# An antibody Fv against NrdH-redoxin

Target, NrdH-redoxin: MTIYTSPSCTNCQALKAYLKNKGIDFKEIDVSIDQDAFSKVVIKTKKMELPIIEYKDKYLVGFNINEIEKLYE

Starting Fv: VH: QVQLQESGPGLVKPSETLSLTCTVSGGSINIENVAWGWIRQPPGKGLEWIGSIEYDGNTNYNPSLKSRVTISVDTSKNQFSLKMNSMTAADTAVYYCARALLFVRYSSDDPYTAPVNYWGQGTLVTVSS VL: QSALTQPPSVSGAPGQRVAISCTGSSANIGDGNYVHWYQQLPRTAPKLLIYGNKMKTSGVPDRFSGSQSGTSASLVITGLQPEDEADYFCQSYDDSLDADVFGTGTKVTVL

Here is the predicted structure of the unmutated complex.
């Protein structure tokens, strides 16, 4: 699982806390540093909003627990 | 780590063609979802977009300059270039090469609203007799 | 280029708040196209400060913030510092010109 975050993003901190509590390993891409990686995912999702979750070629924009749980179905 | 460096003449005579090259280092010019561009700034004035070439070869030129501008890529040299015909004193400026990211345009399906995240150091081009 | 208008200059004492407007139209900012901001220190190339209306690049102090509303965008500097003295440019895409455009530029002076 790869997540796209920034230091100033409140929902990004909530997402990280949720994933850590569930014991889900993730790679974090800080978009304040790596704009190139963020551009590629923004093109696919057509949204410049944070956080973004990438898992097995699926993308979720925003922090929504119900949608995150559907990724594992 | 990507770095851009402009090269070319600092002096061009009126009516002649400006030819500038930008050398890309620290990364490949053959990269998806970027645009390679040229921006100029007359001394003491603002920034003017000249044009760009996207990774897929699509070109985008400032309408006021379009008739005399060509931007091209040489992937074998990791370079891109600007040709601007019919130079006048009004074209005296610092010329920057640039790399921009392609983002989403809200009004269309095409991905485009490009922040310029890498700038060359700039090269002064003077148009004088 | 004149599609995005900025005040020519703004000034403030150290510690004050300054705001830089970027006034566009329905063809650019009002069409939902993102705004990017550049800082140009004296005798240097511009550098990307904020992209996607409000996303700061690494190393940009917390006192900088960007926003967009309607056909306009704003860059705000709170707690103005002497090192913030620079030229600031907005950028967006204009759908009627089918081209990138820069704002007219704003010189920030620290008194």
């Amino acid at each position: 699982m790869t997540i796209y975050t920034s230091p100033s993003c409140t929902n990004c901190q909530a997402l990280k806390a949720y994933l850590k509590n569930k014991g889900i390993d993730f790679k974090e891409i800080d978009v304040s540093i790596d704009q190139d990686a963020f551009s590629k995912v923004v093109i696919k999702t057509k949204k410049m909003e944070l956080p973004i979750i990438e898992y097995k070629d699926k993308y979720l924009v925003g922090f929504n627990i119900n949608e995150i749980e559907k990724l594992y179905e | 780590q990507v770095q851009l460096q402009e090269s070319g003449p600092g002096l061009v005579k009126p009516s002649e063609t400006l030819s500038l090259t930008c050398t890309v280092s620290g990364g490949s010019i053959n990269i998806e979802n970027v645009a390679w561009g040229w921006i100029r700034q007359p001394p003491g004035k603002g920034l003017e977009w000249i044009g760009s070439i996207e990774y897929d070869g699509n070109t985008n030129y400032n309408p006021s300059l379009k008739s005399r501008v060509t931007i091209s890529v040489d992937t074998s040299k990791n370079q891109f270039s600007l040709k601007m015909n019919s130079m006048t004193a009004a074209d005296t400026a610092v010329y920057y090469c640039a790399r921009a990211l392609l983002f989403v345009r809200y009004s269309s399906d095409d991905p485009y609203t490009a922040p310029v995240n890498y700038w060359g150091q700039g090269t002064l081009v003077t148009v004088s007799s | 280029q004149s599609a995005l208008t900025q005040p020519p200059s703004v000034s403030g004492a150290p510690g004050q708040r300054v705001a830089i407007s970027c006034t566009g139209s329905s063809a650019n900012i009002g069409d939902g196209n993102y705004v990017h901001w550049y800082q140009q220190l004296p005798r240097t190339a511009p550098k990307l400060l904020i992209y996607g209306n409000k996303m700061k690049t690494s190393g940009v102090p917390d006192r900088f913030s960007g926003s967009q509303s309607g056909t306009s965008a704003s860059l705000v500097i709170t707690g103005l510092q002497p090192e913030d003295e620079a030229d600031y440019f907005c950028q967006s895409y204009d759908d009627s010109l089918d081209a990138d455009v820069f704002g007219t530029g704003t010189k920030v002076t620290v008194l």

Binder residues carry HC for the heavy chain or LC for the light chain, while unprefixed residues belong to the target. Numbering runs sequentially along each chain. Nothing here was measured: all structures and binding effects are computational predictions.

The site comprised a helix running from Gln35 to Ile43 and the flanking loops, which carried Val31 to Ile33 and Lys46 to Leu50. CDR-H3 lay against the helix. HC Arg99 and HC Asn117 engaged Asp36, the backbone of HC Leu102 hydrogen-bonded to Ser39, and HC Leu101, HC Phe103 and HC Val104 supplied packing. The light chain reached both loops, with LC Tyr34 and LC Met55 on Met48 and LC Ser58 beside Ser32 and Ile33.

Each mutant was built on, and compared with, the best design so far, called the reference.

## CDR-H1 and the light-chain loops

With HC Asn33→His + LC Lys56→Arg, predicted affinity fell sharply. In the starting design, HC Asn33 packed against Ile43 and LC Lys56 only grazed Ser32. Both replacements were bulkier, but the mutant could not be placed reliably on the target. Its new contacts were therefore unknown, and the loss could not be assigned to either substitution.

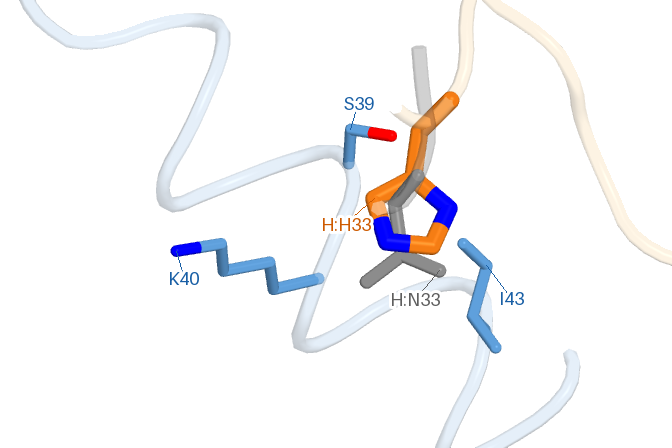
HC Asn33→His near Ser39, Lys40 and Ile43, with the old side chain in gray, the new one in orange and target residues in blue. The close-ups each come from a single predicted structure, whose polar contacts are dashed; the description keeps to bonds found in a majority of the models.

LC Thr57→Pro lowered predicted affinity. The threonine, in CDR-L2, had made only glancing contact with Ser32 and Gln35, and the mutant had no dependable binding geometry. Proline removes both a hydroxyl and a backbone NH, so the cost may have lain in the shape of the loop.

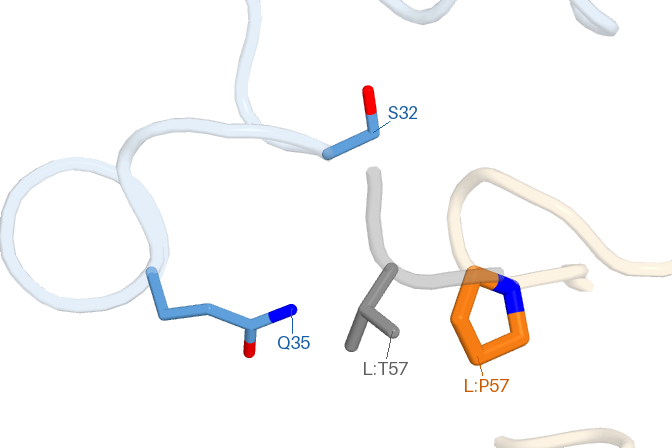
LC Thr57→Pro, shown with Ser32 and Gln35.

LC Gly30→Ser left predicted affinity about where it was. Neither residue made steady contact with the target from this CDR-L1 position, so the added hydroxyl presumably had little to offer. The glycine stayed.

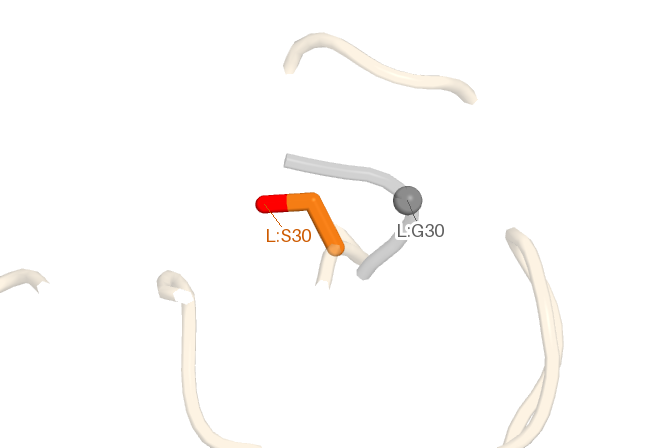
LC Gly30→Ser, with no target residue close enough to be drawn.

Predicted affinity fell with LC Thr57→Ser. Serine keeps the hydroxyl and lacks only a methyl group, yet the complex became uncertain. The threonine's faint contacts with Ser32 and Gln35 did not explain this, though its branched side chain may have helped to organize CDR-L2.

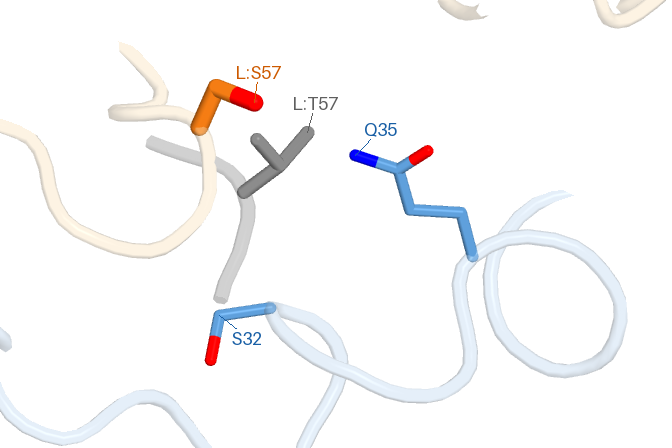
LC Thr57→Ser beside Ser32 and Gln35.

LC Gly52→Phe brought a drop in predicted affinity. The glycine just brushed Met48, and no convincing arrangement emerged for the phenylalanine mutant. An aromatic ring can be a good partner for methionine, but this spot in CDR-L2 may have lacked the room, or needed the backbone freedom of glycine.

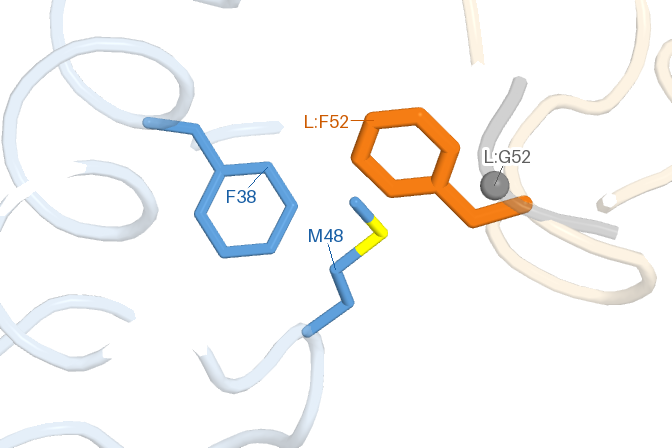
LC Gly52→Phe, with Phe38 and Met48 nearby.

For HC Asn33→Met, predicted affinity went down. Since the asparagine rested on Ile43, a hydrophobic replacement was chemically plausible, but the model did not settle on a trustworthy complex. A long, flexible side chain without the amide's hydrogen-bonding groups may have suited the neighboring Ser39 and Lys40 poorly.

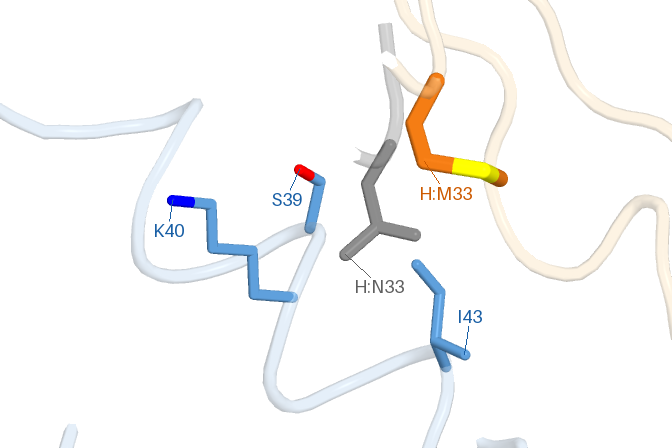
HC Asn33→Met alongside Ser39, Lys40 and Ile43.

## Along the helix and over Met48

HC Leu101→Arg + HC Phe103→Leu caused a large fall in predicted affinity. HC Leu101 had packed across Gln35, Asp36 and Ser39, while HC Phe103 spanned Ser39 and Met48. The mutant gave no credible complex. Arginine might in principle pair with Asp36, but HC Arg99 already did so, and leucine offered less surface than the ring it replaced. Crowded charge or lost packing could each have contributed, and the double mutant did not separate them.

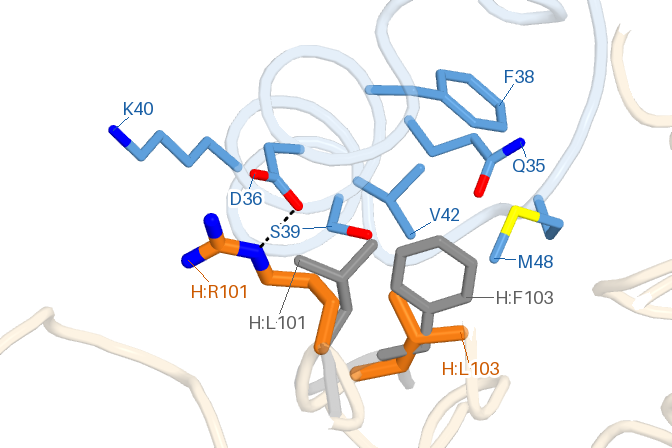
HC Leu101→Arg + HC Phe103→Leu, with target residues including Gln35, Asp36, Ser39 and Met48.

HC Asn33→Asp reduced predicted affinity. Aspartate has nearly the shape of the asparagine that packed on Ile43, but exchanges a hydrogen-bond donor for a negative charge. That charge may have been unwelcome beside a hydrophobic residue and near Asp36, although the mutant's placement was too uncertain to confirm it.

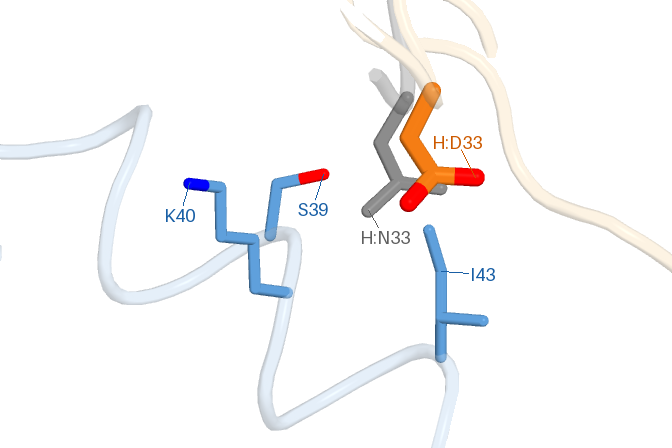
HC Asn33→Asp laid onto the earlier design's pose, near Ser39, Lys40 and Ile43.

Predicted affinity declined with LC Thr57→His. The light touch on Ser32 and Gln35 again gave way to a poorly defined complex. A cyclic, a smaller and a larger residue had now all fared worse than threonine, suggesting a structural role that its target contacts did not reveal.

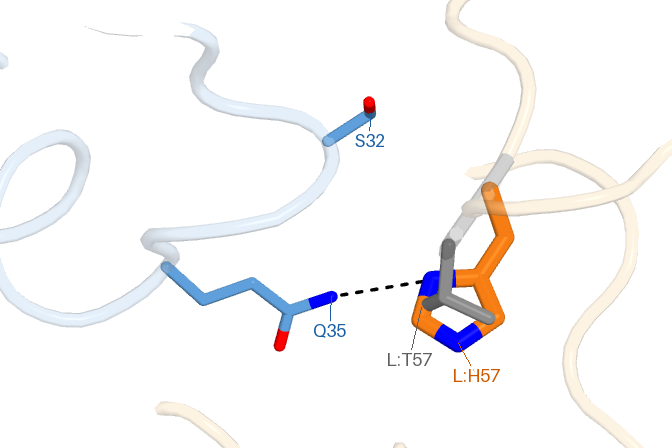
LC Thr57→His next to Ser32 and Gln35.

LC Tyr34→Arg sent predicted affinity steeply down. The tyrosine had packed on Met48 from CDR-L1, whereas the arginine mutant could not be positioned with confidence. Losing an aromatic face against methionine, while bringing positive charge near Lys47, was a plausible cause. The starting design was still the reference.

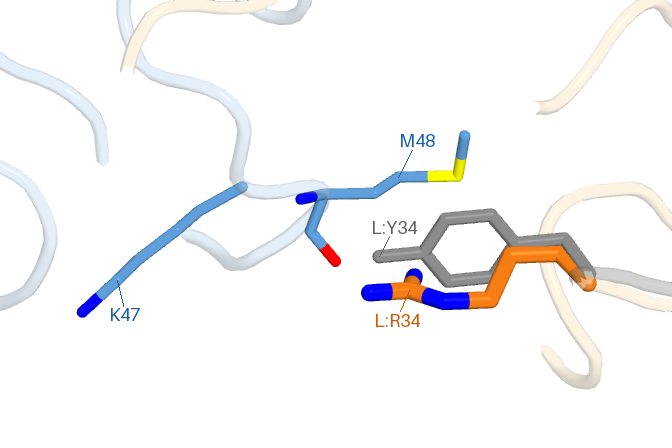
LC Tyr34→Arg laid onto the earlier design's pose, with Lys47 and Met48.

## CDR-H3 and the CDR-L2 region

With HC Pro111→Leu + LC Lys56→Arg, predicted affinity rose, and this mutant became the reference. The local changes were modest: the leucine, like the proline, only skimmed Ile43, and the arginine added a faint contact with Ser8 to the one with Ser32.

More happened elsewhere. HC Asn33 left Ile43 and hydrogen-bonded to Ser39 and the backbone of Asp36, while HC Phe103 gained packing on Val42. Replacing a proline may have let CDR-H3 settle differently against the helix, but neither substitution was tested alone. The result did show that LC Arg56, also present in the first mutant, could be accommodated.

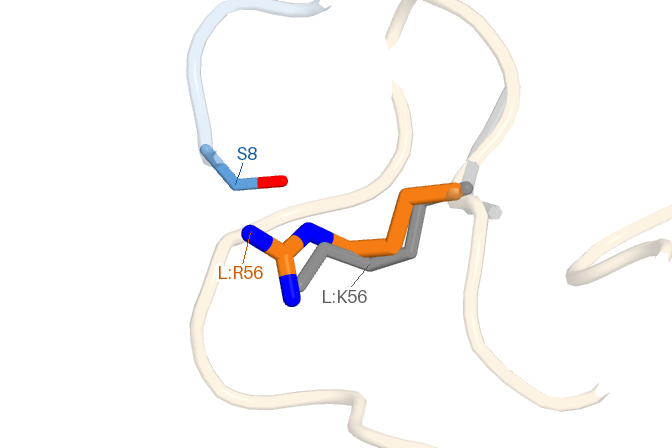
The LC Lys56→Arg substitution, shown with Ser8.

LC Met55→Ile raised predicted affinity further and was carried forward. In the reference, the methionine now packed on Phe38 and Leu50, and isoleucine kept both partners, so the contacts alone did not account for the gain. A branched, less flexible side chain may have fitted this hydrophobic patch at a smaller entropic cost.

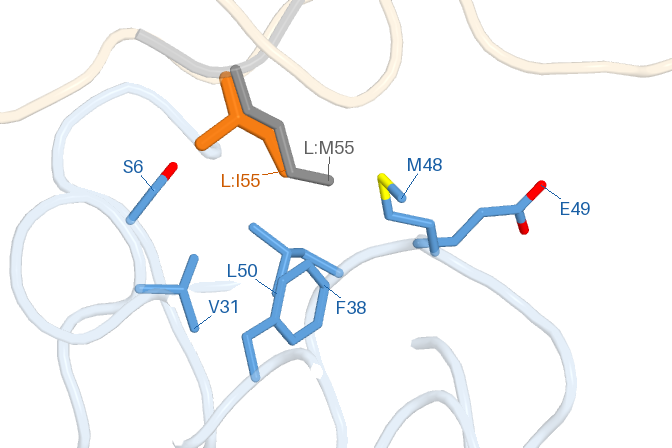
LC Met55→Ile among Ser6, Val31, Phe38, Met48, Glu49 and Leu50.

Predicted affinity increased with LC Tyr51→Ile, which also entered the reference. The tyrosine, a framework residue just before CDR-L2, had hydrogen-bonded to the backbone of Val31 and packed on Gln35 and Phe38. Isoleucine retained only the packing on Gln35. The lost contacts could not explain an improvement, but a smaller side chain may have let the surrounding surfaces meet more comfortably.

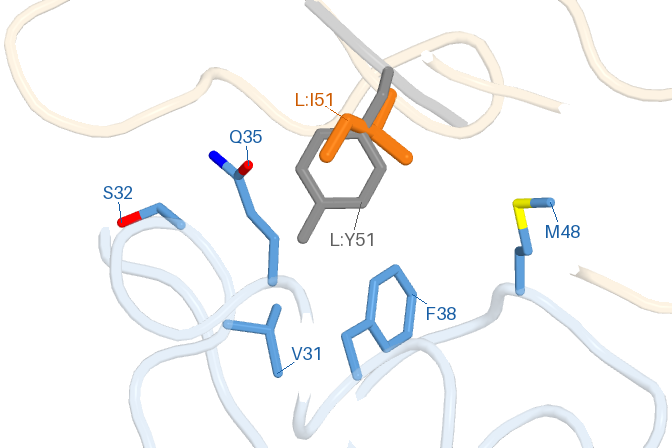
LC Tyr51→Ile, with Val31, Ser32, Gln35, Phe38 and Met48.

## Hydrogen bonds and salt bridges

HC Asn33→His, this time alone, left predicted affinity essentially unchanged. By now the asparagine hydrogen-bonded to Ser39 and packed on Lys40. Histidine bonded to Asp36 instead and packed on both Asp36 and Lys40, apparently an even exchange, and it was not adopted. Because the background had changed, this did not settle what caused the first mutant's loss.

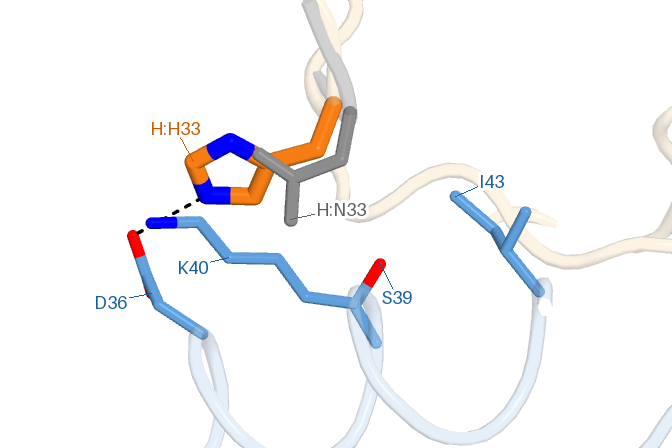
HC Asn33→His near Asp36, Ser39, Lys40 and Ile43.

LC Ser58→Asn made no appreciable difference to predicted affinity. Both residues packed on Ile33 and formed a backbone-to-backbone hydrogen bond with Ser32. Such a bond needs no particular side chain, which probably explained the tolerance. Serine was retained.

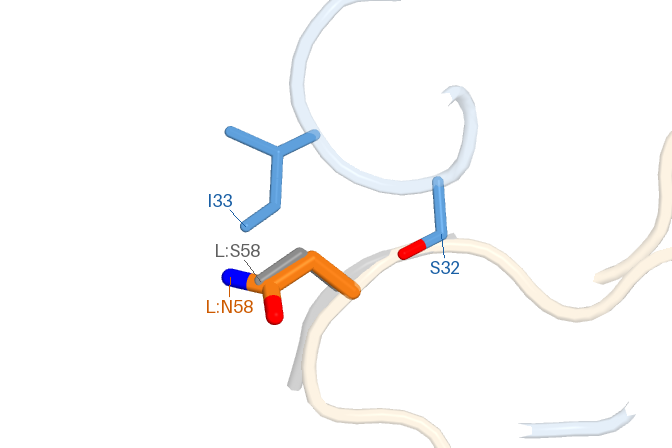
LC Ser58→Asn beside Ser32 and Ile33.

Predicted affinity held level with HC Asp109→Pro. The aspartate, in CDR-H3, formed a salt bridge with Lys46, whereas proline made no lasting target contact. Ion pairs exposed to water often contribute little net energy, and that may have applied here. The reference kept its aspartate.

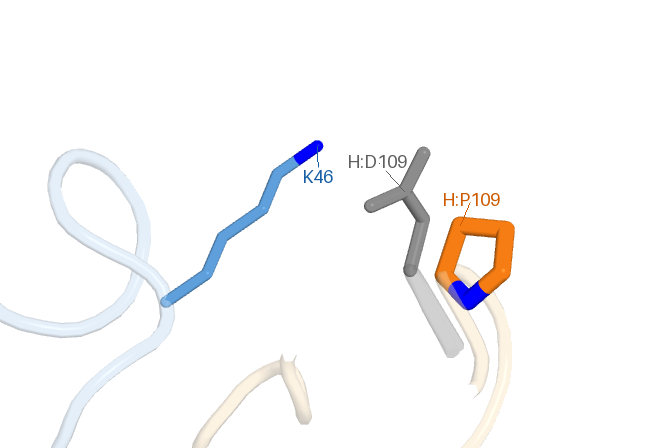
HC Asp109→Pro, shown with Lys46.

HC Leu102→Ala had little effect on predicted affinity and was not kept. The leucine's backbone had hydrogen-bonded to Ser39, while alanine merely brushed Ser39 and Ile43. HC Asn33 also gave up its contacts with Ser39 and Lys40 and returned to Ile43, and LC Tyr34 gained packing on Lys47. These shifts may have offset one another.

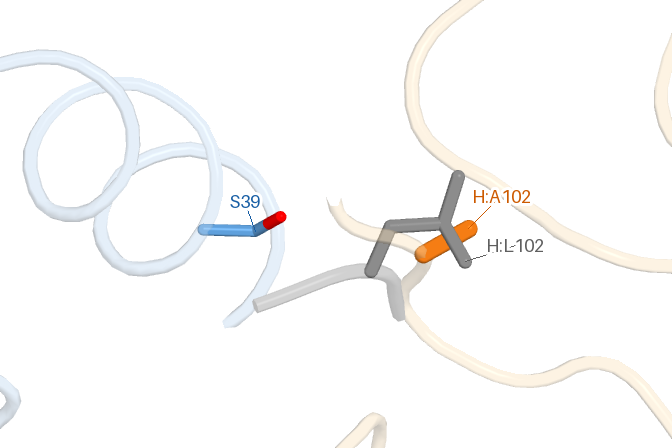
HC Leu102→Ala next to Ser39.

## The interface as a whole

The best design carried HC Pro111→Leu + LC Tyr51→Ile + LC Met55→Ile + LC Lys56→Arg. Its predicted affinity was far above that of the starting Fv, although the modelled interface was only moderately confident.

Final Fv: VH: QVQLQESGPGLVKPSETLSLTCTVSGGSINIENVAWGWIRQPPGKGLEWIGSIEYDGNTNYNPSLKSRVTISVDTSKNQFSLKMNSMTAADTAVYYCARALLFVRYSSDDLYTAPVNYWGQGTLVTVSS VL: QSALTQPPSVSGAPGQRVAISCTGSSANIGDGNYVHWYQQLPRTAPKLLIIGNKIRTSGVPDRFSGSQSGTSASLVITGLQPEDEADYFCQSYDDSLDADVFGTGTKVTVL

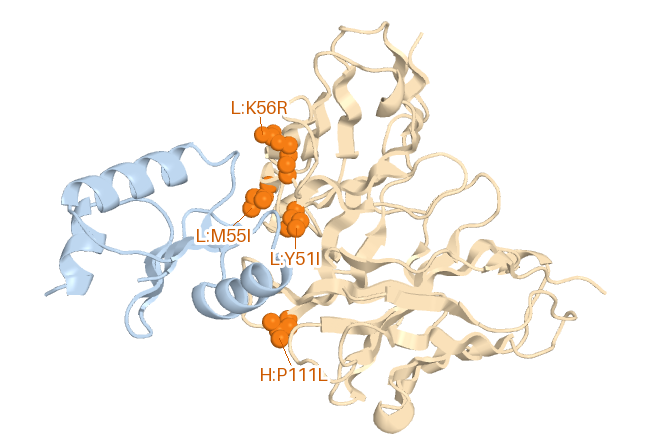
The final complex, with the target in pale blue, the binder in pale orange and side chains that differ from the start as orange spheres.

The predictions favored hydrophobic coverage of the helix and the adjoining Met48 loop. HC Leu101 lay across Gln35, Asp36 and Ser39, HC Phe103 reached Phe38, Ser39, Val42 and Met48, and the aromatic LC Tyr34 packed on Met48 and bonded to its backbone. Compact, branched side chains were preferred at LC 55, against Phe38 and Leu50, and at LC 51, against Gln35. HC Leu111, which ended up packed on Ile43, and LC Arg56 were supported only as a pair.

Among the polar contacts, HC Arg99 and HC Asn117 held Asp36 in both the starting and final models, though neither was varied. HC 33 suited a neutral hydrogen-bonding residue, asparagine or, in the later background, histidine. There was more latitude at LC 30, LC 58, HC 102 and HC 109.

The predictions argued against methionine or aspartate at HC 33, arginine at LC 34, and changing HC Leu101 and HC Phe103 together to arginine and leucine. They also favored keeping LC Gly52 free of a bulky ring and leaving LC Thr57 in place, even though both residues scarcely met the target.